# Nanobody edits against a bacterial MEDS domain-containing protein

The starting design was a 112-residue nanobody (VHH) modelled against a bacterial MEDS domain-containing protein, which it met with all three CDRs and part of its framework. All structures and binding effects here were computed and would need testing in the lab.

Target: MHTTRQVTVDLGISDEHVAVSDHVAYFWETEEQFADAVRFLEVGFRGADHGVVFGHPDANAKVLSILKSHGFDHEKLGTDGRLTVLGGKPSGDDMLTEVGGAFQHAIDGGAPLVRLLGNLGWGHRDWPTDLDILEFESKVTGACRSFPCVVVCMYDYTQLSGRIVVHGAYETHPLTVCGNVLRENPHHLAIDTFLAKVEKARAEKVA

Starting design: EVQLVESGGGLVQAGGSLRLSCVASGITVEESYLAWYRQPPGNERDWVATIVGDRIFYADSVKGRFTVSRDNAKNTLYLQMNSLEPEDTATYYCWDYNDEIWGQGTLVTVSS

Co-folded model of the target and the binder:
Amino acid sequence: MHTTRQVTVDLGISDEHVAVSDHVAYFWETEEQFADAVRFLEVGFRGADHGVVFGHPDANAKVLSILKSHGFDHEKLGTDGRLTVLGGKPSGDDMLTEVGGAFQHAIDGGAPLVRLLGNLGWGHRDWPTDLDILEFESKVTGACRSFPCVVVCMYDYTQLSGRIVVHGAYETHPLTVCGNVLRENPHHLAIDTFLAKVEKARAEKVA
Amino acid sequence: EVQLVESGGGLVQAGGSLRLSCVASGITVEESYLAWYRQPPGNERDWVATIVGDRIFYADSVKGRFTVSRDNAKNTLYLQMNSLEPEDTATYYCWDYNDEIWGQGTLVTVSS
């Protein structure tokens, strides 16, 4: 079997490259691994790419702190139109609209590529339910095809339930990174198949 | 080592058409992440279109009027510009994402 997917984008994590519009699940357990994932944004800032930090406010603050400690002035990047920080929205559809708007704005402003580093607030009481986040993750994969972008979603696999790891990360992401090794994900579901699964889960849930 | 050379710019009346060429050396256009940008006089550089693999992306302002294509045998990237408007007046640049290399540009002037 031979794929024609053209891997031209430096992921900034190890020597791995990905294709435009790829959606990657990044599994981490140590602070060093978290900081390594931020290099995905840093490699873009050394060029002309736009960065989007999207997640729960505490995770966003952590990403910005790491950028600063690595010599990237995130405040100046923000005022220069090179960095957008998004805190998310109460619903998956609102989050998708916000992300799509940020991508369109950056591309129209001249960015050759948009890099999104995501830290969804799984289980956080002020965030959408796990089912809403699952739906969002699946829809992001489809939406990525509309933009010159790469999306990396981070999963703390020591803190998240196996259900979230399997259904949140593996079933919604065509690509995974674990231990700095990029792999095609054999457990990835087609978007329509996954969305039907989510709708079935909603219909069966009492609470 | 990587070079991009644009040509085909000139003066054209509103409603007219031009085709820009970007001849590449040191890379192959088929395997490269390439883009067209433009810089209007006295303004910042604007993105026009991107081609990578089978994927082509256009700025909203040029969708339906501009078409990107390539001729792999000639190692050349094209920008076909139709229904030109005065707002399209700019120096047009070809750009290689991975090497961060710009061409020298070709001036397009659209008169009213």
């Amino acid at each position: 079997m031979h794929t024609t997917r053209q891997v031209t984008v430096d992921l900034g994590i190890s020597d791995e490259h990905v294709a435009v519009s790829d959606h990657v699940a990044y599994f981490w357990e140590t602070e060093e691994q978290f900081a390594d994932a931020v290099r995905f944004l840093e490699v873009g800032f050394r060029g002309a790419d736009h960065g989007v930090v999207f997640g729960h406010p505490d995770a966003n603050a952590k990403v910005l702190s790491i950028l600063k400690s690595h010599g990237f002035d995130h405040e100046k990047l923000g005022t220069d139109g090179r960095l957008t920080v998004l805190g998310g929205k109460p619903s998956g559809d609102d989050m998708l609209t916000e992300v799509g708007g940020a991508f369109q704005h950056a591309i129209d402003g001249g960015a050759p590529l948009v890099r999104l580093l995501g830290n969804l607030g799984w289980g956080h009481r002020d965030w959408p339910t796990d089912l809403d986040i699952l739906e969002f993750e699946s829809k992001v994969t489809g939406a990525c095809r509309s933009f010159p972008c790469v999306v990396v979603c981070m999963y703390d696999y020591t803190q998240l339930s196996g259900r979230i790891v399997v259904h949140g990360a593996y079933e919604t992401h065509p690509l995974t990174v674990c231990g700095n090794v990029l792999r095609e994900n054999p457990h990835h579901l087609a978007i329509d198949t996954f969305l039907a699964k989510v709708e079935k889960a909603r219909a069966e849930k009492v609470a | 080592e990587v070079q991009l050379v644009e040509s085909g710019g000139g003066l054209v009346q509103a409603g007219g058409s031009l085709r820009l060429s970007c001849v590449a050396s040191g890379i192959t256009v088929e395997e490269s992440y390439l883009a067209w940008y433009r810089q209007p006089p006295g303004n910042e550089r604007d993105w026009v279109a991107t081609i990578v693999g089978d994927r082509i992306f256009y700025a909203d302002s040029v969708k339906g009027r501009f078409t990107v294509s390539r001729d792999n045998a000639k190692n050349t990237l094209y920008l076909q510009m139709n229904s030109l408007e005065p707002e399209d007046t700019a120096t047009y640049y070809c750009w290689d994402y991975n090497d961060e290399i710009w061409g020298q540009g070709t001036l397009v002037t659209v008169s009213s």

Numbering is sequential along each chain, not by an antibody scheme. In CDR1, Tyr33 lay against target Val9, Val20 and Leu113. In CDR2, Val52 and Phe57 also met target Val20, with Phe57 extending over Ser146, Phe147 and Pro148. In CDR3, Trp95 rested on target Pro112, and Tyr97 hydrogen-bonded to target Asp49 and Arg115. Framework Tyr37 and Trp47 met target Gly110 and Ile107, respectively.

Each mutant was made from, and compared with, the working design, meaning the best one so far.

## Gly53Glu

Gly53Glu, in CDR2, ranked higher than the start and became the working design. Glycine had offered only a backbone hydrogen bond to target Gln6. Glutamate lay along target Gln6, Thr8, Ala19 and Val20, hydrogen-bonding to the Thr8 side chain and the backbones of Thr8 and Val20. Binder Val52 also gained contact with Thr8. The carboxylate probably helped by bridging two target loop segments.

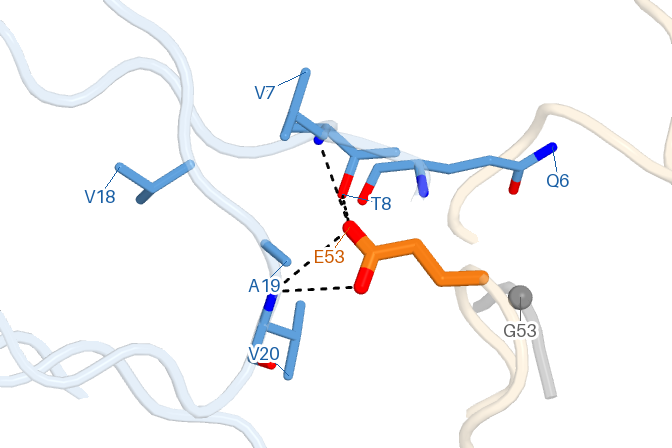
Gly53Glu near target Gln6, Thr8, Ala19 and Val20, with the old side chain gray, the new one orange and target residues blue. These views use one predicted model apiece and draw its polar contacts as dashes; the text follows the consensus of the predictions, so the two can differ.

## Glu30Asn/Tyr33Lys

The CDR1 pair Glu30Asn/Tyr33Lys ranked far lower, and the mutant could not be placed reliably. Glu30 had only grazed target Gln6, whereas Tyr33 had covered Val20 and hydrogen-bonded to the Pro112 backbone. A charge replacing that ring was the likelier cause, though the edits were not separated.

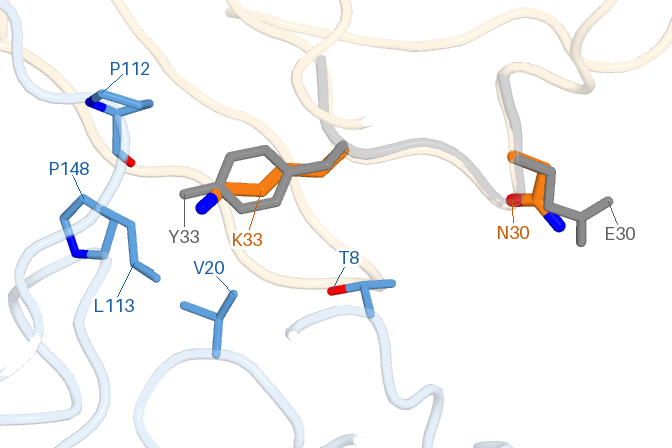
Glu30Asn/Tyr33Lys overlaid on the earlier pose, near target Val20, Pro112 and Leu113.

## Phe57Ala/Asn98Ile

Combining Phe57Ala in CDR2 with Asn98Ile in CDR3 gave a mutant that ranked far lower. Its binding mode was uncertain. Alanine was presumably too small to cover target Val20, Ser146, Phe147 and Pro148 as the ring had. Asn98 had hardly reached target Thr8, but its replacement may also have contributed.

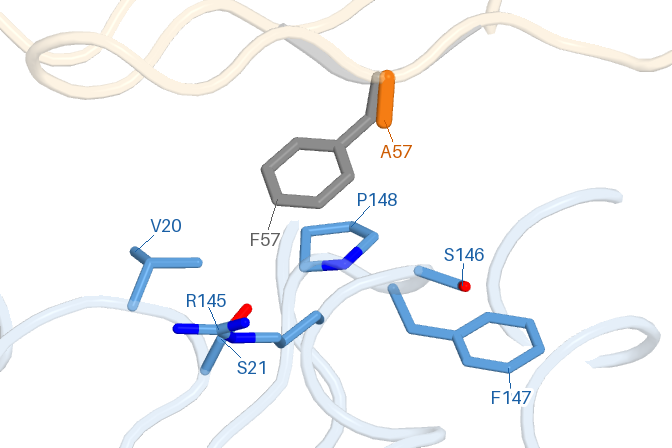
Phe57Ala overlaid on the earlier pose, near target Val20, Ser146, Phe147 and Pro148.

## Tyr33Gln

Tyr33Gln ranked far below the working design, with no dependable pose. Glutamine can still hydrogen-bond but lacks the broad nonpolar face that tyrosine had set against target Val20. This single edit suggested that a polar group could not stand in for the ring.

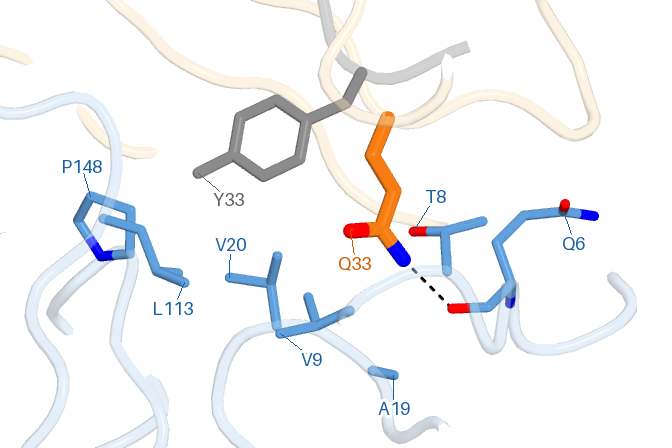
Tyr33Gln near target Val9, Val20 and Leu113.

## Glu53Gly/Ile56Thr

With Glu53Gly/Ile56Thr, both in CDR2, the design ranked lower. The hydrogen bonds to target Thr8 and Val20 disappeared, leaving glycine just brushing Gln6, although binder Asp54 picked up target Thr3. Position 56 made no steady contact with either side chain, so the lost glutamate was the probable cause.

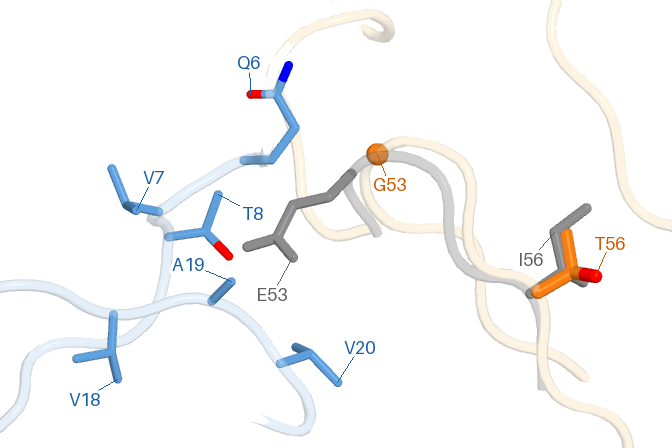
Glu53Gly/Ile56Thr, shown with target Gln6, Thr8, Ala19 and Val20.

## Tyr33Arg

The Tyr33Arg mutant ranked far lower, and no reliable complex emerged. Arginine has a flat end and hydrogen-bond donors, but it is charged. Like lysine and glutamine, it seemed a poor replacement for a ring beside the hydrocarbon of target Val20.

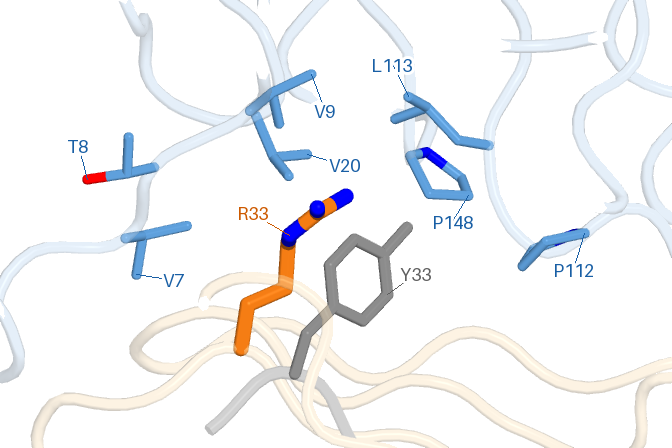
Tyr33Arg near target Val20, Pro112 and Leu113.

## Glu53Asp

Shortening the side chain with Glu53Asp left the design ranked lower. Aspartate kept the charge but touched only target Gln6, losing the hydrogen bonds to Thr8 and Val20. The site apparently needed the reach of glutamate's extra methylene.

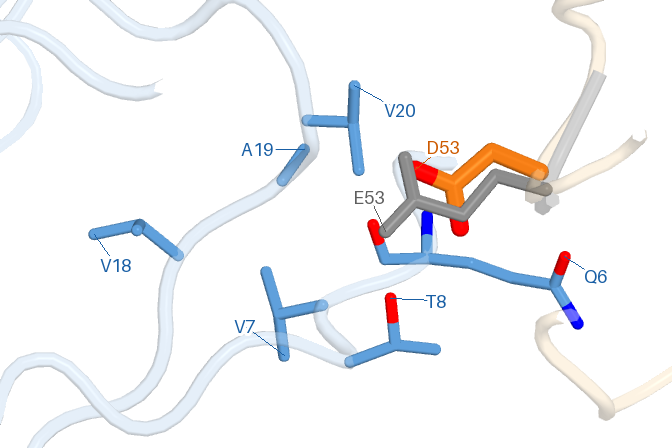
Glu53Asp near target Gln6, Thr8 and Val20.

## Glu30Tyr/Tyr33Phe

Glu30Tyr/Tyr33Phe ranked higher, and both edits were carried forward. Phe33 gave up the hydrogen bond to the target Pro112 backbone but lay against Leu113 as well as Val20. Tyr30 made a backbone hydrogen bond to target Gln6, which Glu30 had only skimmed. Neither edit could be credited alone, but the hydroxyl at 33 was evidently dispensable, consistent with the ring being what mattered.

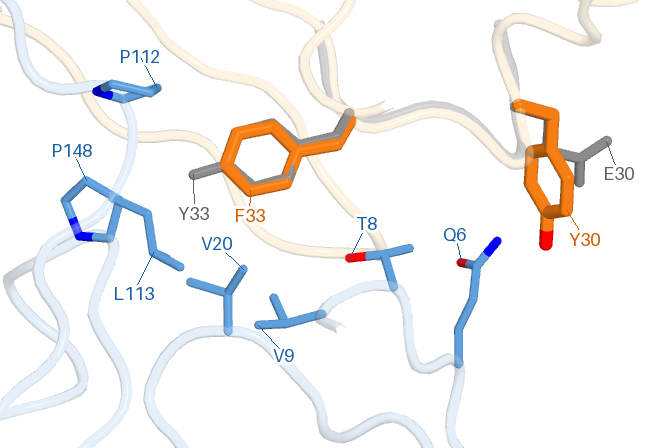
Glu30Tyr/Tyr33Phe near target Gln6, Val20, Pro112 and Leu113.

## Glu31Asp

Glu31Asp, in CDR1, ranked about level with the working design and was not kept. Aspartate hydrogen-bonded to target Gln6, where glutamate had made only glancing contact with Gln6 and Thr8. A bond at the rim may gain little because water competes for it.

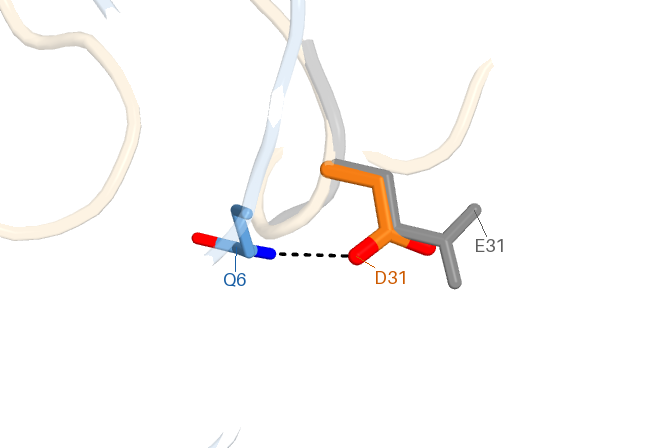
Glu31Asp beside target Gln6.

## Arg55Lys/Glu100Gln

Arg55Lys in CDR2, paired with Glu100Gln in CDR3, ranked higher and gave the new working design. Arg55 had hydrogen-bonded to target Ser21 and the backbones of Val20 and Arg145, but sat close to Arg145's positive charge. Lysine kept the Val20 bond and settled against Val20 and Ser21, clear of Arg145. Position 100 remained marginal, near target Gly47 and Ala48. Relief of charge repulsion was a plausible explanation, although neither edit was tried alone.

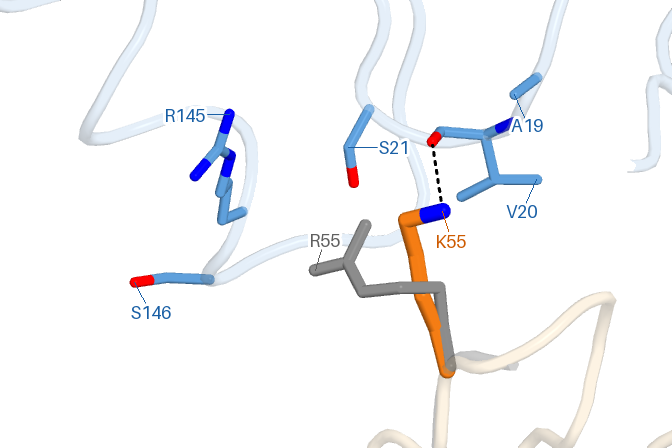
Arg55Lys near target Val20, Ser21 and Arg145.

## Trp95Ile/Tyr97Ile

The CDR3 mutant Trp95Ile/Tyr97Ile ranked far lower and could not be positioned with confidence. Trp95 had covered target Pro112, while Tyr97 had lain against Asp49, Pro112 and Leu113 and hydrogen-bonded to Asp49 and Arg115. Isoleucine offers neither a flat ring nor a hydroxyl, so either loss could have mattered.

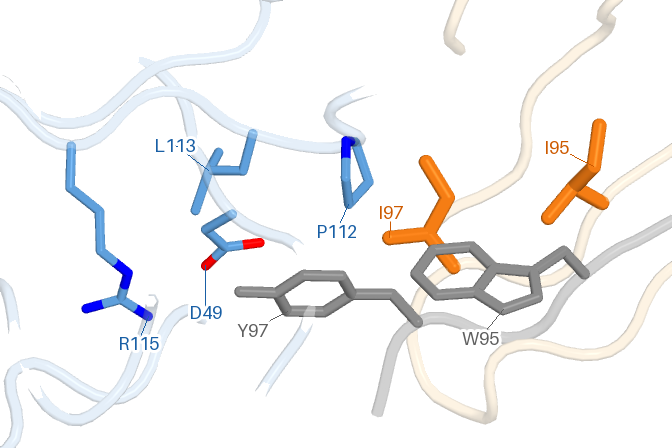
Trp95Ile/Tyr97Ile near target Asp49, Pro112, Leu113 and Arg115.

## Glu31Asp/Val52Arg

When Glu31Asp was joined by Val52Arg in CDR2, the mutant ranked far lower. Its pose was unresolved. Glu31Asp alone had been neutral in the previous working design, which pointed to Val52Arg. Valine had nestled against target Thr8 and Val20, where a long, charged side chain probably could not fit.

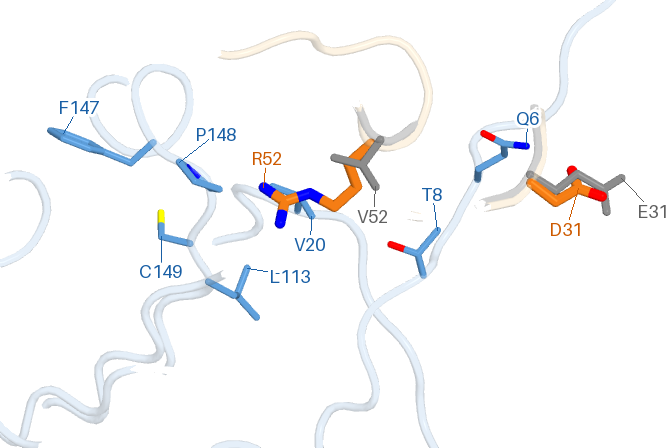
Glu31Asp/Val52Arg overlaid on the earlier pose, near target Gln6, Thr8 and Val20.

## Phe57Tyr/Tyr97Leu

Phe57Tyr/Tyr97Leu ranked well below the working design, by a large margin, and yielded no trustworthy placement. Leucine could not reproduce Tyr97's hydrogen bonds to target Asp49 and Arg115. The added hydroxyl at 57 may also have crowded the surface around target Phe147 and Pro148.

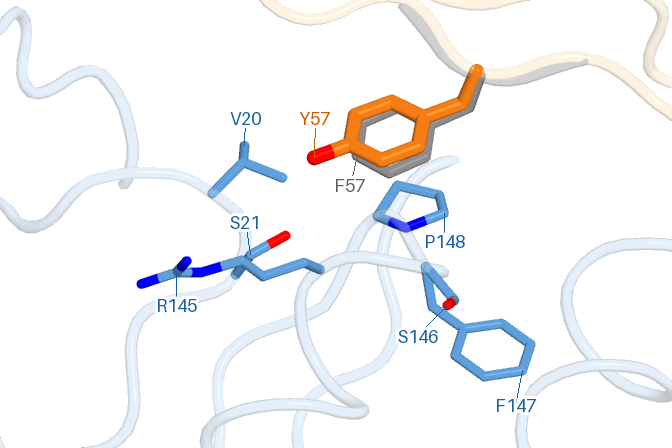
Phe57Tyr overlaid on the earlier pose, near target Val20, Phe147 and Pro148.

## Glu53Gly/Lys55Asn

Together, Glu53Gly and Lys55Asn ranked far lower. Glycine again lost the hydrogen bonds to target Thr8 and Val20, and the short asparagine scarcely reached Val20 and Ser21. Binder Asp54 gained contact with target Thr3, and Asn98 a hydrogen bond to the Thr8 backbone, without compensating. Losing both hydrogen bonds to the Val20 backbone may explain the size of the drop.

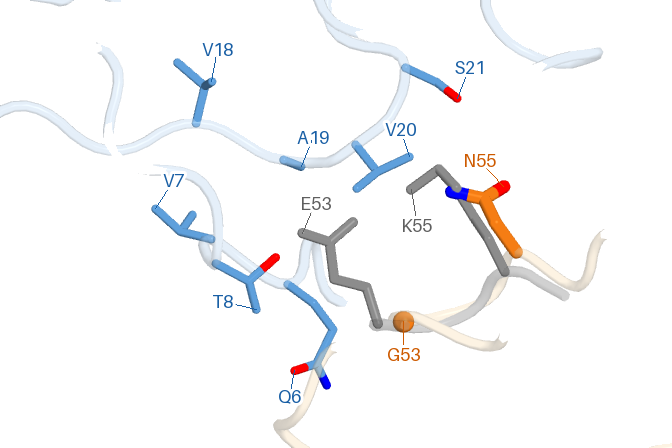
Glu53Gly/Lys55Asn near target Thr8, Val20 and Ser21.

## Phe57Tyr/Tyr97Asn

The mutant carrying Phe57Tyr/Tyr97Asn ranked far lower, with no convincing pose. Asparagine is polar but was probably too short to replace Tyr97 between target Asp49 and Arg115, and had no ring for Pro112 and Leu113. Since Phe57Tyr appeared only alongside the loss of Tyr97, its own effect remained unknown.

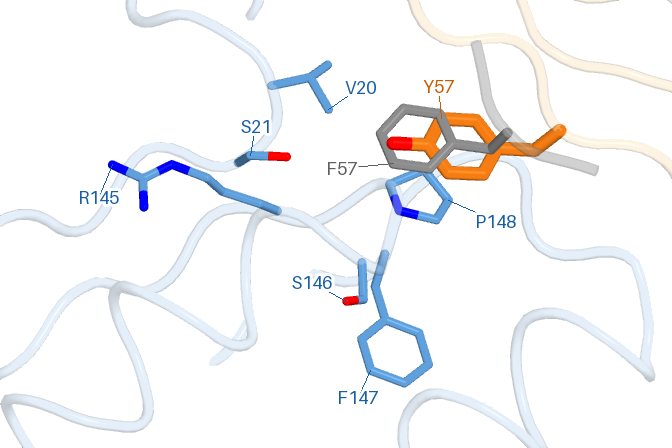
Phe57Tyr near target Val20, Ser146, Phe147 and Pro148.

## The final design

The best design carried Glu30Tyr/Tyr33Phe/Gly53Glu/Arg55Lys/Glu100Gln. It ranked far higher than the start, and its interface was predicted with confidence.

Final design: EVQLVESGGGLVQAGGSLRLSCVASGITVYESFLAWYRQPPGNERDWVATIVEDKIFYADSVKGRFTVSRDNAKNTLYLQMNSLEPEDTATYYCWDYNDQIWGQGTLVTVSS

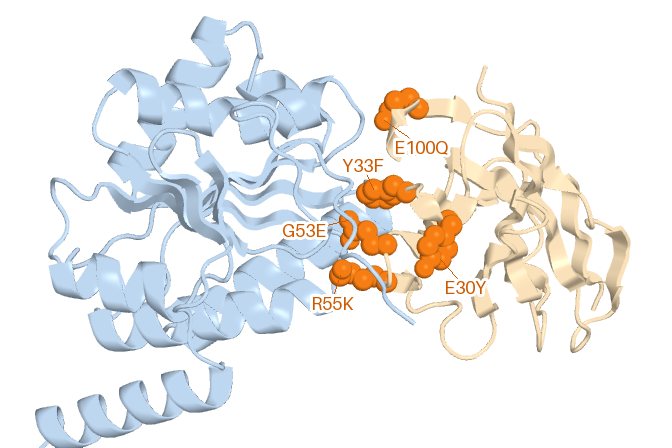
The final complex, with the target pale blue, the binder pale orange and side chains that differ from the start as orange spheres.

## What this target wants from a binder

The predictions favored nonpolar cover around target Val20: an aromatic ring at binder position 33, a compact valine at 52 and phenylalanine at 57. Beside that patch, they favored glutamate at 53, long enough to hydrogen-bond to target Thr8 and the Val20 backbone, and lysine at 55, clear of target Arg145.

The other anchor was binder Trp95 and Tyr97, covering target Pro112 and bonding to Asp49 and Arg115. Support for these, and for positions 55 and 57, came only from paired edits. Framework Tyr37 and Trp47 stayed in contact but were never varied.

The predictions argued against lysine, glutamine or arginine at 33, arginine at 52, shorter residues at 53, and giving up the rings at 57, 95 and 97.